Designing a minibinder against TonB

The target is the energy transducer TonB from Paludibaculum, or possibly one domain of it. In Gram-negative bacteria, TonB proteins help power nutrient import across the outer membrane.

Target sequence: MRIILPLFALLTWGNAASVQQPCKVGGDVSTPIPIVREEPVYTQAARAARINGTVFLTLVVDETGVPAQIKVERWQLKKKRGGKLVSDPMGLDQAAIGAVGQWRFRPARKDGQLVPVRAKVEITFRQ

Starting minibinder, 88 residues: GELTTEEIADIAEKLLKERGIPEDSYVFSFFYFEDLEGAYYVLRTGDYRLYARRDPEDPSSYYFYFEKDPDIPESELPKNLEFLVKEQ

Here is the predicted structure of the unmutated complex.
């Protein structure tokens, strides 16, 4: 006698396992080690306009060491160091996303288990 | 007190210049987790990789880890080049 699995069971098993909440607590949770192969590109437009400052991102390092849920939260950019704030990031936001998306990490561990962790990334461009 | 990323970048830039690594421009990537070891900061420019960590027992103090060879795998961060920088 063959048992036919309901279609609903096939749709839920994979996704539920991947939605684990990131760890935040120290102690038994090891810190992921970032592998930064390339710096974010200081775009030609931003350099020519002398845009300096910081782009702020959040992300989750998953159990395989891959960054996920990468978001630019804000930026604080100025014309020249110590100059006036500007609202146009001149592509520095996209450069930050592009570089961080290529980063890889040794995953975090908690009690020997690979766990996702929340991280903050701040990219500072200076000239 | 707590330092801003710009203040930490000022310190990092000074440290690089003191070691004879002046650049026309810098791109510093700060990556950290809020845990007992504080935030990890990965600052990279040219052939150098500089890591910074806030002291979990003194949040106004920062440890800086300095490395010249950027091809080091994730597990070989050089602890033997670390030093403590205290800022207010």
């Amino acid at each position: 006698m063959r048992i036919i699995l309901p279609l609903f069971a096939l749709l839920t098993w994979g996704n539920a396992a991947s939605v684990q909440q990131p760890c935040k607590v120290g102690g038994d949770v090891s810190t992921p080690i970032p592998i930064v192969r390339e710096e974010p590109v200081y775009t030609q437009a931003a350099r020519a306009a002398r845009i300096n400052g910081t782009v702020f991102l959040t992300l989750v390092v998953d159990e395989t060491g891959v960054p996920a849920q990468i978001k630019v939260e804000r930026w604080q950019l100025k014309k020249k160091r110590g100059g006036k704030l500007v609202s146009d990031p001149m592509g520095l936001d996209q450069a930050a996303i592009g570089a961080v998306g290529q980063w890889r990490f040794r995953p975090a561990r908690k009690d020997g288990q690979l766990v996702p962790v929340r991280a903050k990334v701040e990219i500072t461009f200076r000239q | 007190g707590e330092l801003t990323t710009e203040e930490i970048a000022d310190i990092a830039e000074k440290l690089l210049k003191e070691r004879g690594i002046p650049e026309d421009s810098y791109v510093f990537s700060f990556f950290y987790f809020e845990d007992l070891e504080g935030a990890y900061y990965v600052l990279r420019t040219g052939d150098y990789r500089l890591y910074a960590r806030r002291d979990p027992e003194d949040p106004s103090s920062y440890y800086f880890y300095f490395e010249k060879d950027p091809d080091i795998p994730e597990s070989e961060l050089p602890k033997n080049l670390e030093f403590l920088v205290k800022e207010q």

The site centers on the target strand running from Val117 to Arg126. In the starting design, the binder's first strand pairs with it through backbone hydrogen bonds, while side chains reach toward the target's Pro40, Trp103 and Phe105.

All structures here are computer models, and their effects on binding are calculated, not measured. Each candidate is built from and compared with the baseline, the best design so far.

1. What do V27I and D71N do to the starting design? Result: The pair is predicted to be tolerated, with no real change, so the baseline stays. Binder Ile27 rests on the target's Pro40, Tyr42 and Phe125 just as valine does, suggesting that this hydrophobic patch accepts either branched side chain. Binder position 71 makes no lasting contact as aspartate or asparagine.

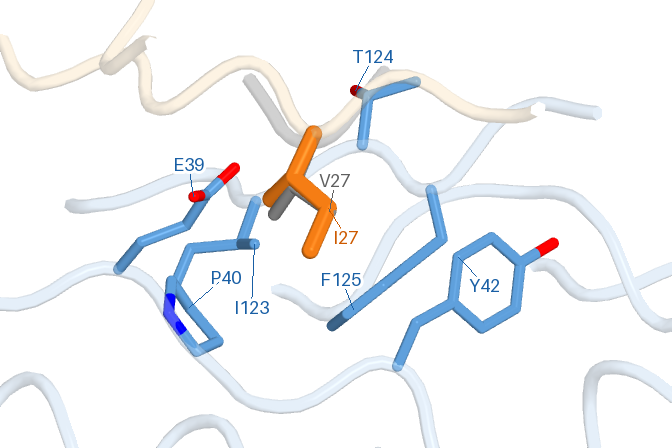
V27I near target Pro40, Tyr42 and Phe125, with the old side chain gray, the new one orange and target residues blue. Here and below, any dashes link polar atoms that lie close in one sampled model; a bond that most other predictions lack is treated as absent in the text.

2. How does the binder respond to F28Y, F31I, Y32L and E34A? Result: The combination is predicted to be severely damaging, and no reliable pose emerges. In the baseline, binder Phe28 lies against target Arg126, Phe31 against Pro34, Trp103, Phe105 and Val121, and Tyr32 against Lys120 and Glu122. Changing these aromatic residues together may undermine the paired strand, though no single substitution can be blamed.

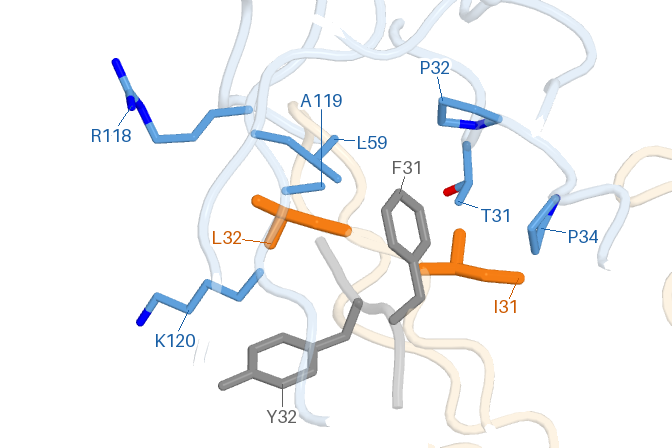
F31I and Y32L, overlaid on the baseline pose, near target Pro34, Ala119 and Lys120.

3. What comes of S29T, E37S, D71N and P73E? Result: This set is predicted to be advantageous and becomes the baseline. Binder Thr29 keeps serine's contact with target Trp103, and its branched side chain may suit a strand better. Ser37 now grazes the target's Val25 and Gly26, while binder positions 71 and 73 have no steady partner. These small differences do not clearly explain the gain.

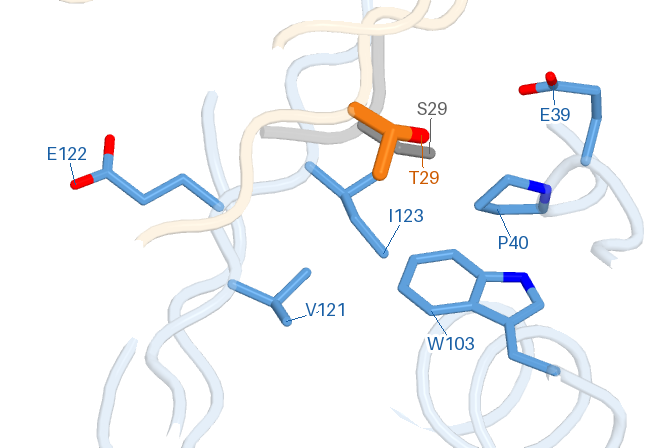
S29T beside target Trp103, Val121 and Ile123.

4. Where do Y26E, F31I and K86R take the design? Result: They are predicted to be damaging and are dropped. Binder Glu26 keeps its backbone bond to target Arg126 and adds a salt bridge to Arg47, but the binder's first helix loses salt bridges to Arg81 and Arg126. Binder Ile31 still reaches target Trp103, Phe105 and Val121, perhaps filling the space less well than a ring. Binder Arg86 has no steady contact.

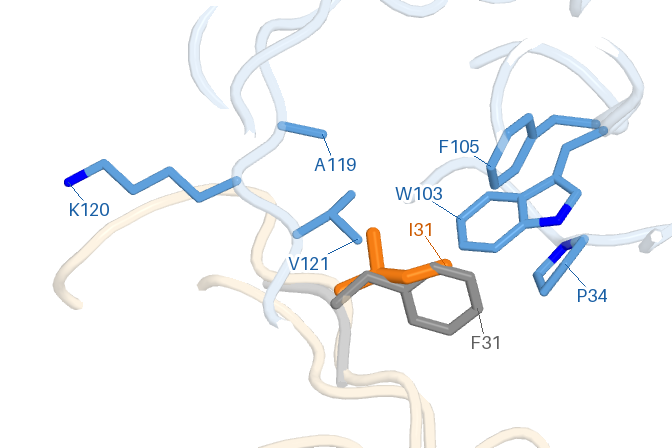
F31I among target Trp103, Phe105 and Val121.

5. What happens with A9Q and Y32M? Result: Heavy damage is predicted, and the baseline stands. Binder Gln9 gains hydrogen bonds to target Thr124 and Arg126. Met32, however, only brushes the target's Lys120 and Glu122, and the backbone bond that tyrosine makes to Lys120 is gone. Loosening this end of the strand pairing plausibly outweighs the new bonds.

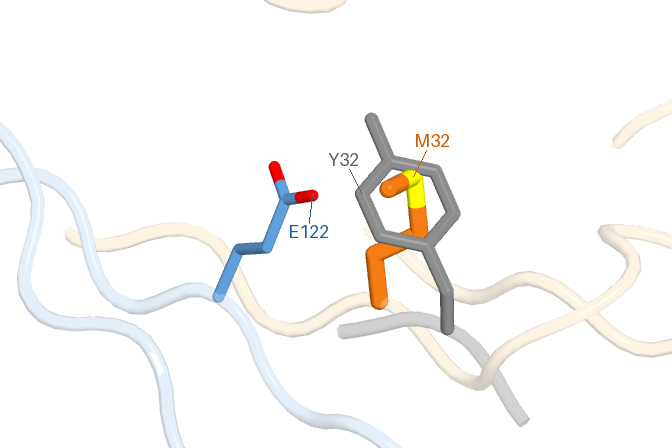
Y32M near target Glu122, with the old binder overlaid on the new pose.

6. How do F28L, Y32T and R44L fare? Result: This candidate is predicted to be damaging and is set aside. Binder Leu28 and Thr32 preserve their backbone bonds but lose the packing of the rings they replace, against target Arg126 and against Lys120 and Glu122, respectively. Binder Leu44 trades target Glu39 for Trp103. Backbone pairing alone appears insufficient to match the baseline.

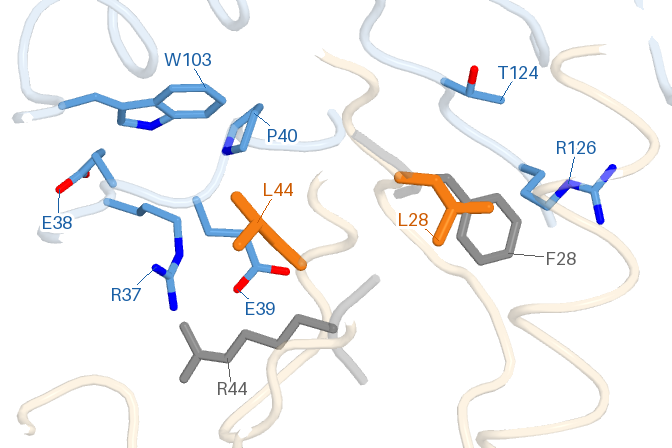
F28L and R44L with target Glu39, Trp103, Thr124 and Arg126.

7. What is the effect of A9E and E34S? Result: The pair is predicted to be strongly advantageous, giving a new baseline. Where alanine only packs against target Arg126, binder Glu9 adds a salt bridge. Binder Ser34 gives up glutamate's salt bridge to target Arg118 and hydrogen-bonds to the backbone of Val25. The pose shifts, bringing binder Tyr26 onto target Arg126 and binder Arg49 into a salt bridge with target Glu39, while binder Thr5 and Glu6 lose their bonds. Better charge matching may contribute, but neither substitution is tested alone.

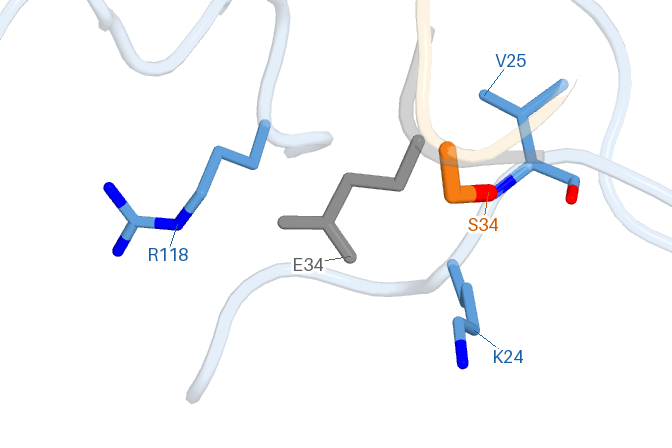
E34S near target Lys24, Val25 and Arg118.

8. What follows from S37A and Y40F, each removing a hydroxyl? Result: The change is predicted to be very damaging and is not kept. Binder Ala37 loses serine's light touch on target Val25 and Thr31. Binder Phe40 retains target Pro34 but loses Arg37. The pose moves, and binder Tyr32 loses its hydrogen bond to target Glu122. The hydroxyls may help position the binder, since new contacts from its first helix do not compensate.

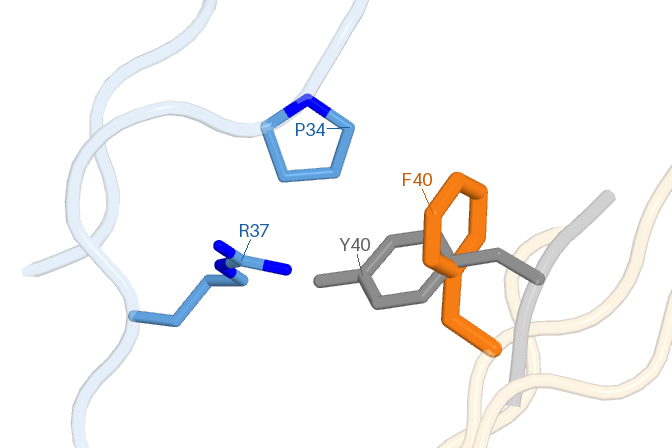
Y40F beside target Pro34 and Arg37.

9. How does the design handle F31V and F33L? Result: Severe damage is predicted, with no dependable pose. In the baseline, binder Phe31 sits against target Trp103, Phe105, Ala119 and Val121, while Phe33 covers Val25, Thr31, Pro32, Val117 and Ala119. Valine and leucine are hydrophobic too, but probably too small together to fill this surface.

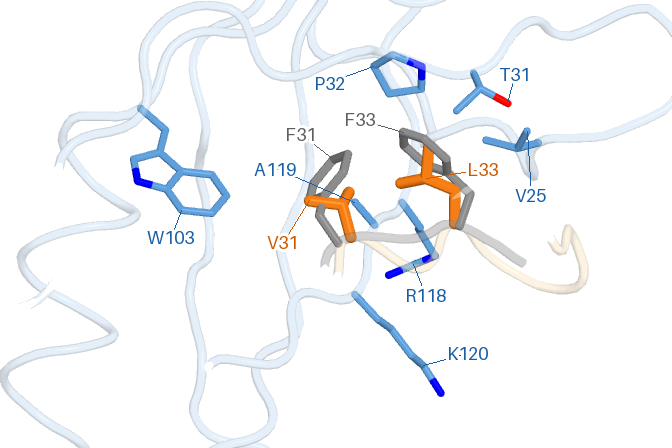
F33L and F31V near target Val25, Pro32, Trp103 and Ala119.

10. What do E9F, Y32P and S34G bring? Result: They are predicted to be highly damaging, leaving the binder's placement uncertain. Phenylalanine cannot make binder Glu9's salt bridge to target Arg126, and glycine lacks the hydroxyl of binder Ser34, which sits by target Val25. Proline has no backbone NH, so at binder position 32 it likely disrupts pairing with target Lys120.

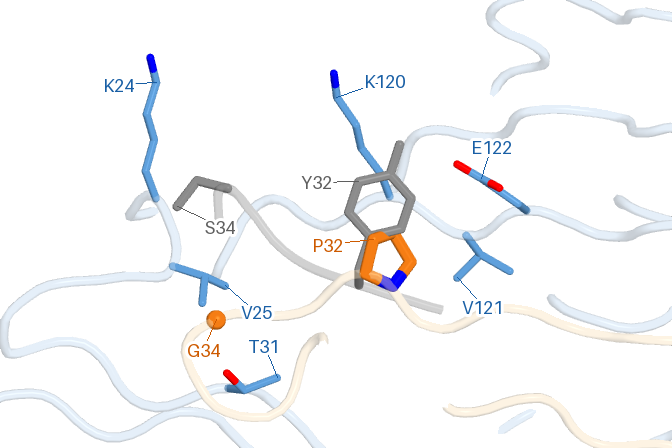
Y32P and S34G near target Val25, Lys120 and Glu122.

11. What about T5A, T29S, Y32P and F33K? Result: The predicted damage is large, and no trustworthy pose is found. Binder Thr5 has no steady contact to lose, and Ser29 restores the starting residue next to target Trp103. The likelier causes are proline in the paired strand and a charged lysine replacing binder Phe33 on the hydrophobic surface around target Val117 and Ala119.

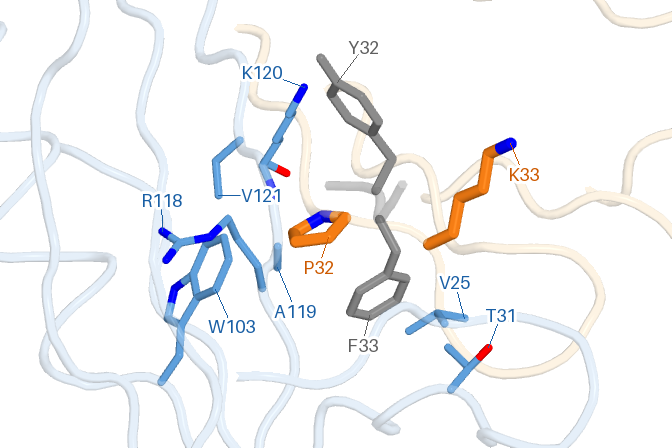
F33K and Y32P, overlaid on the baseline pose, near target Val25, Ala119 and Lys120.

12. How do F28M and Y32W compare with the baseline? Result: They are predicted to be severely damaging, and the complex cannot be modelled with confidence. Methionine removes the binder's Phe28 ring from target Thr124. Tryptophan keeps binder position 32 aromatic, but it is bulkier and lacks the tyrosine hydroxyl that can bond to target Glu122. An aromatic ring alone may not be enough there.

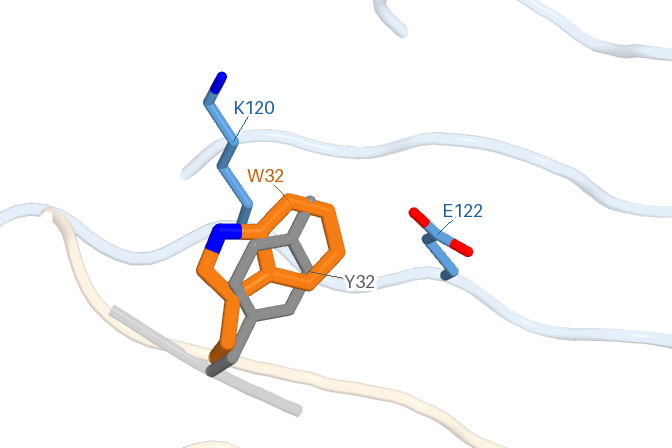
Y32W beside target Lys120 and Glu122.

13. What changes with E2V, E23V and A52I? Result: The trio is predicted to be advantageous and is carried forward as the baseline. None of these binder positions steadily touches the target before or after, and binder Tyr40 loses its contact with target Arg37. The contacts do not explain the gain, which might instead reflect the binder's own fold or charge.

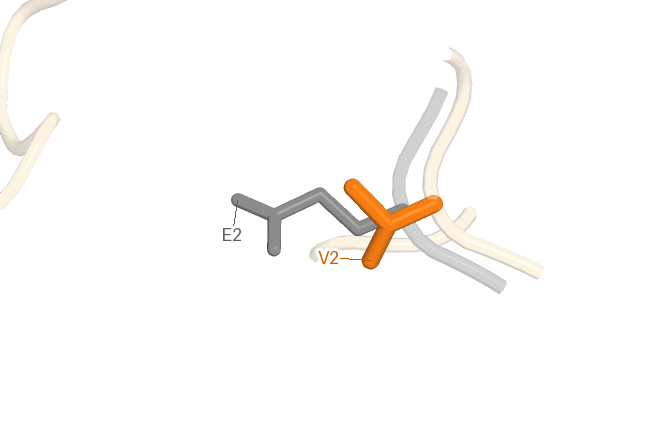
E2V, with no target residue close enough to be drawn.

14. What is the outcome of Y26N and F31Y? Result: This pair is predicted to be very damaging, yielding no convincing pose. Asparagine removes the ring that binder Tyr26 lays against target Arg126. Tyrosine at binder position 31 adds a polar hydroxyl near target Phe105 and Val121, where it may be crowded or left without a partner. Either could be responsible.

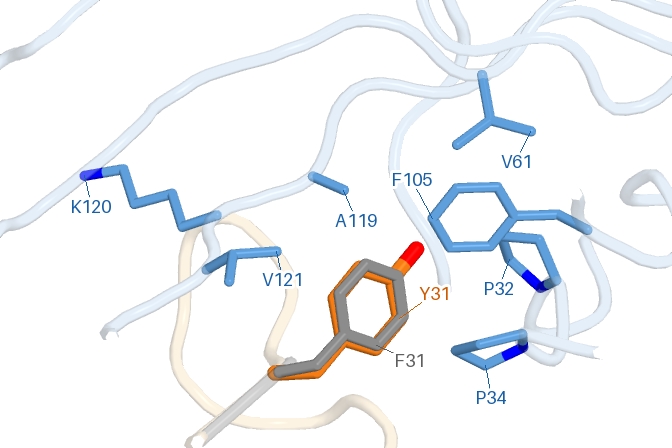
F31Y near target Phe105, Ala119 and Val121.

15. How do E9N, Y26N, D35H and S37G play out? Result: Heavy damage is predicted, with the binding pose unresolved. The binder gives up both Glu9's charge and Tyr26's ring at target Arg126. Binder Asp35 and Ser37 only skim the target around Val25, so the losses at Arg126 seem the likelier cause, though glycine could also loosen the loop.

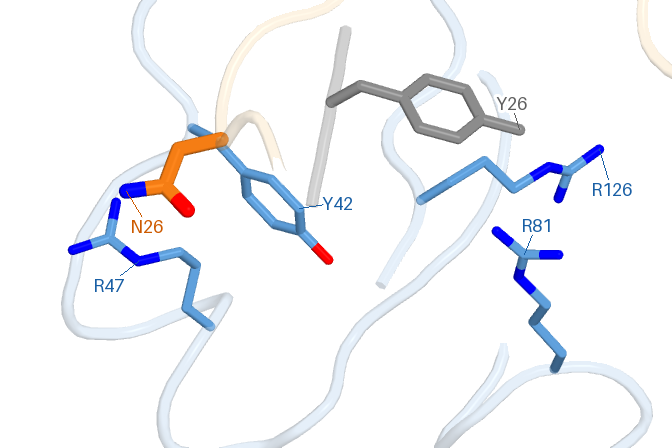
Y26N, overlaid on the baseline pose, near target Tyr42, Arg47 and Arg126.

16. What do F31S, Y32S and E87L do? Result: They are predicted to be severely damaging, and no firm pose appears. Small, polar serines probably cannot replace binder Phe31 against target Trp103 and Phe105, or binder Tyr32 along Lys120 and Glu122. Binder Glu87 has no steady target contact to give up.

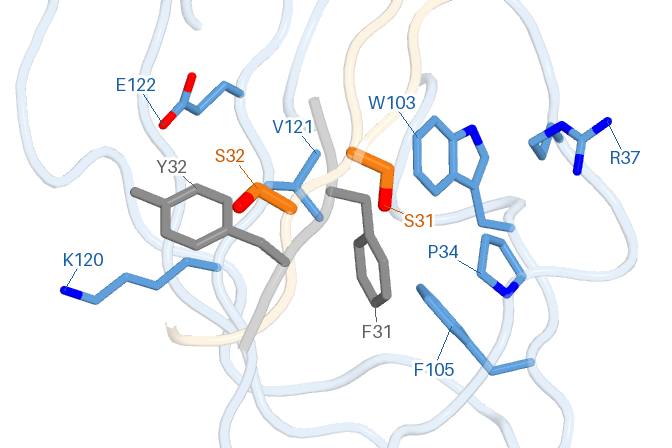
F31S and Y32S near target Trp103, Phe105, Lys120 and Glu122.

The best design overall is candidate 13, which carries E2V, A9E, E23V, S29T, E34S, E37S, A52I, D71N and P73E. Its interface is modelled with confidence, and it is predicted to bind far better than the starting design.

Final sequence: GVLTTEEIEDIAEKLLKERGIPVDSYVFTFFYFSDLSGAYYVLRTGDYRLYIRRDPEDPSSYYFYFEKDPNIEESELPKNLEFLVKEQ

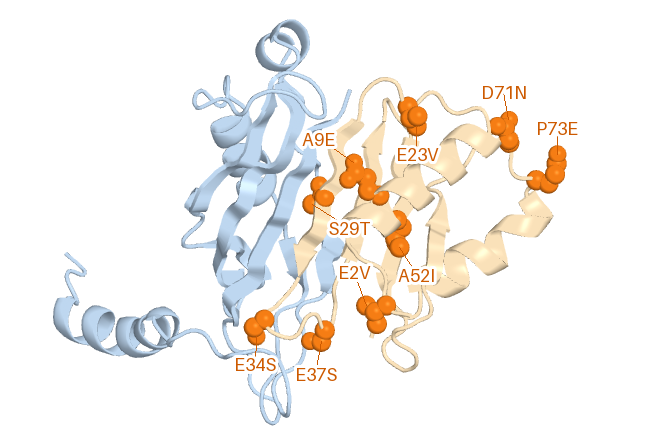
The final complex, with the target pale blue, the binder pale orange and side chains that differ from the start as orange spheres.

What does this target want from a binder? The predictions favor an unbroken strand in which binder residues 26, 28, 30 and 32 pair with the backbone of target Arg126, Thr124, Glu122 and Lys120. They favor phenylalanine at binder positions 31 and 33 to cover the hydrophobic surface, tyrosine at 32 to pack against and bond with target Glu122, and the original rings at 26 and 28. Valine or isoleucine suits position 27, and threonine fits at 29 against target Trp103.

Around that strand, the predictions favor binder Glu9 facing target Arg126, binder Arg49 facing target Glu39, and hydroxyl-bearing side chains at binder positions 34, 37 and 40. They argue against proline in the paired strand and against smaller, more polar or bulkier replacements at 31 to 33. Because substitutions always arrive in groups, these preferences are inferences, best supported at positions 31 and 32, where every candidate carrying a replacement is predicted to lose ground.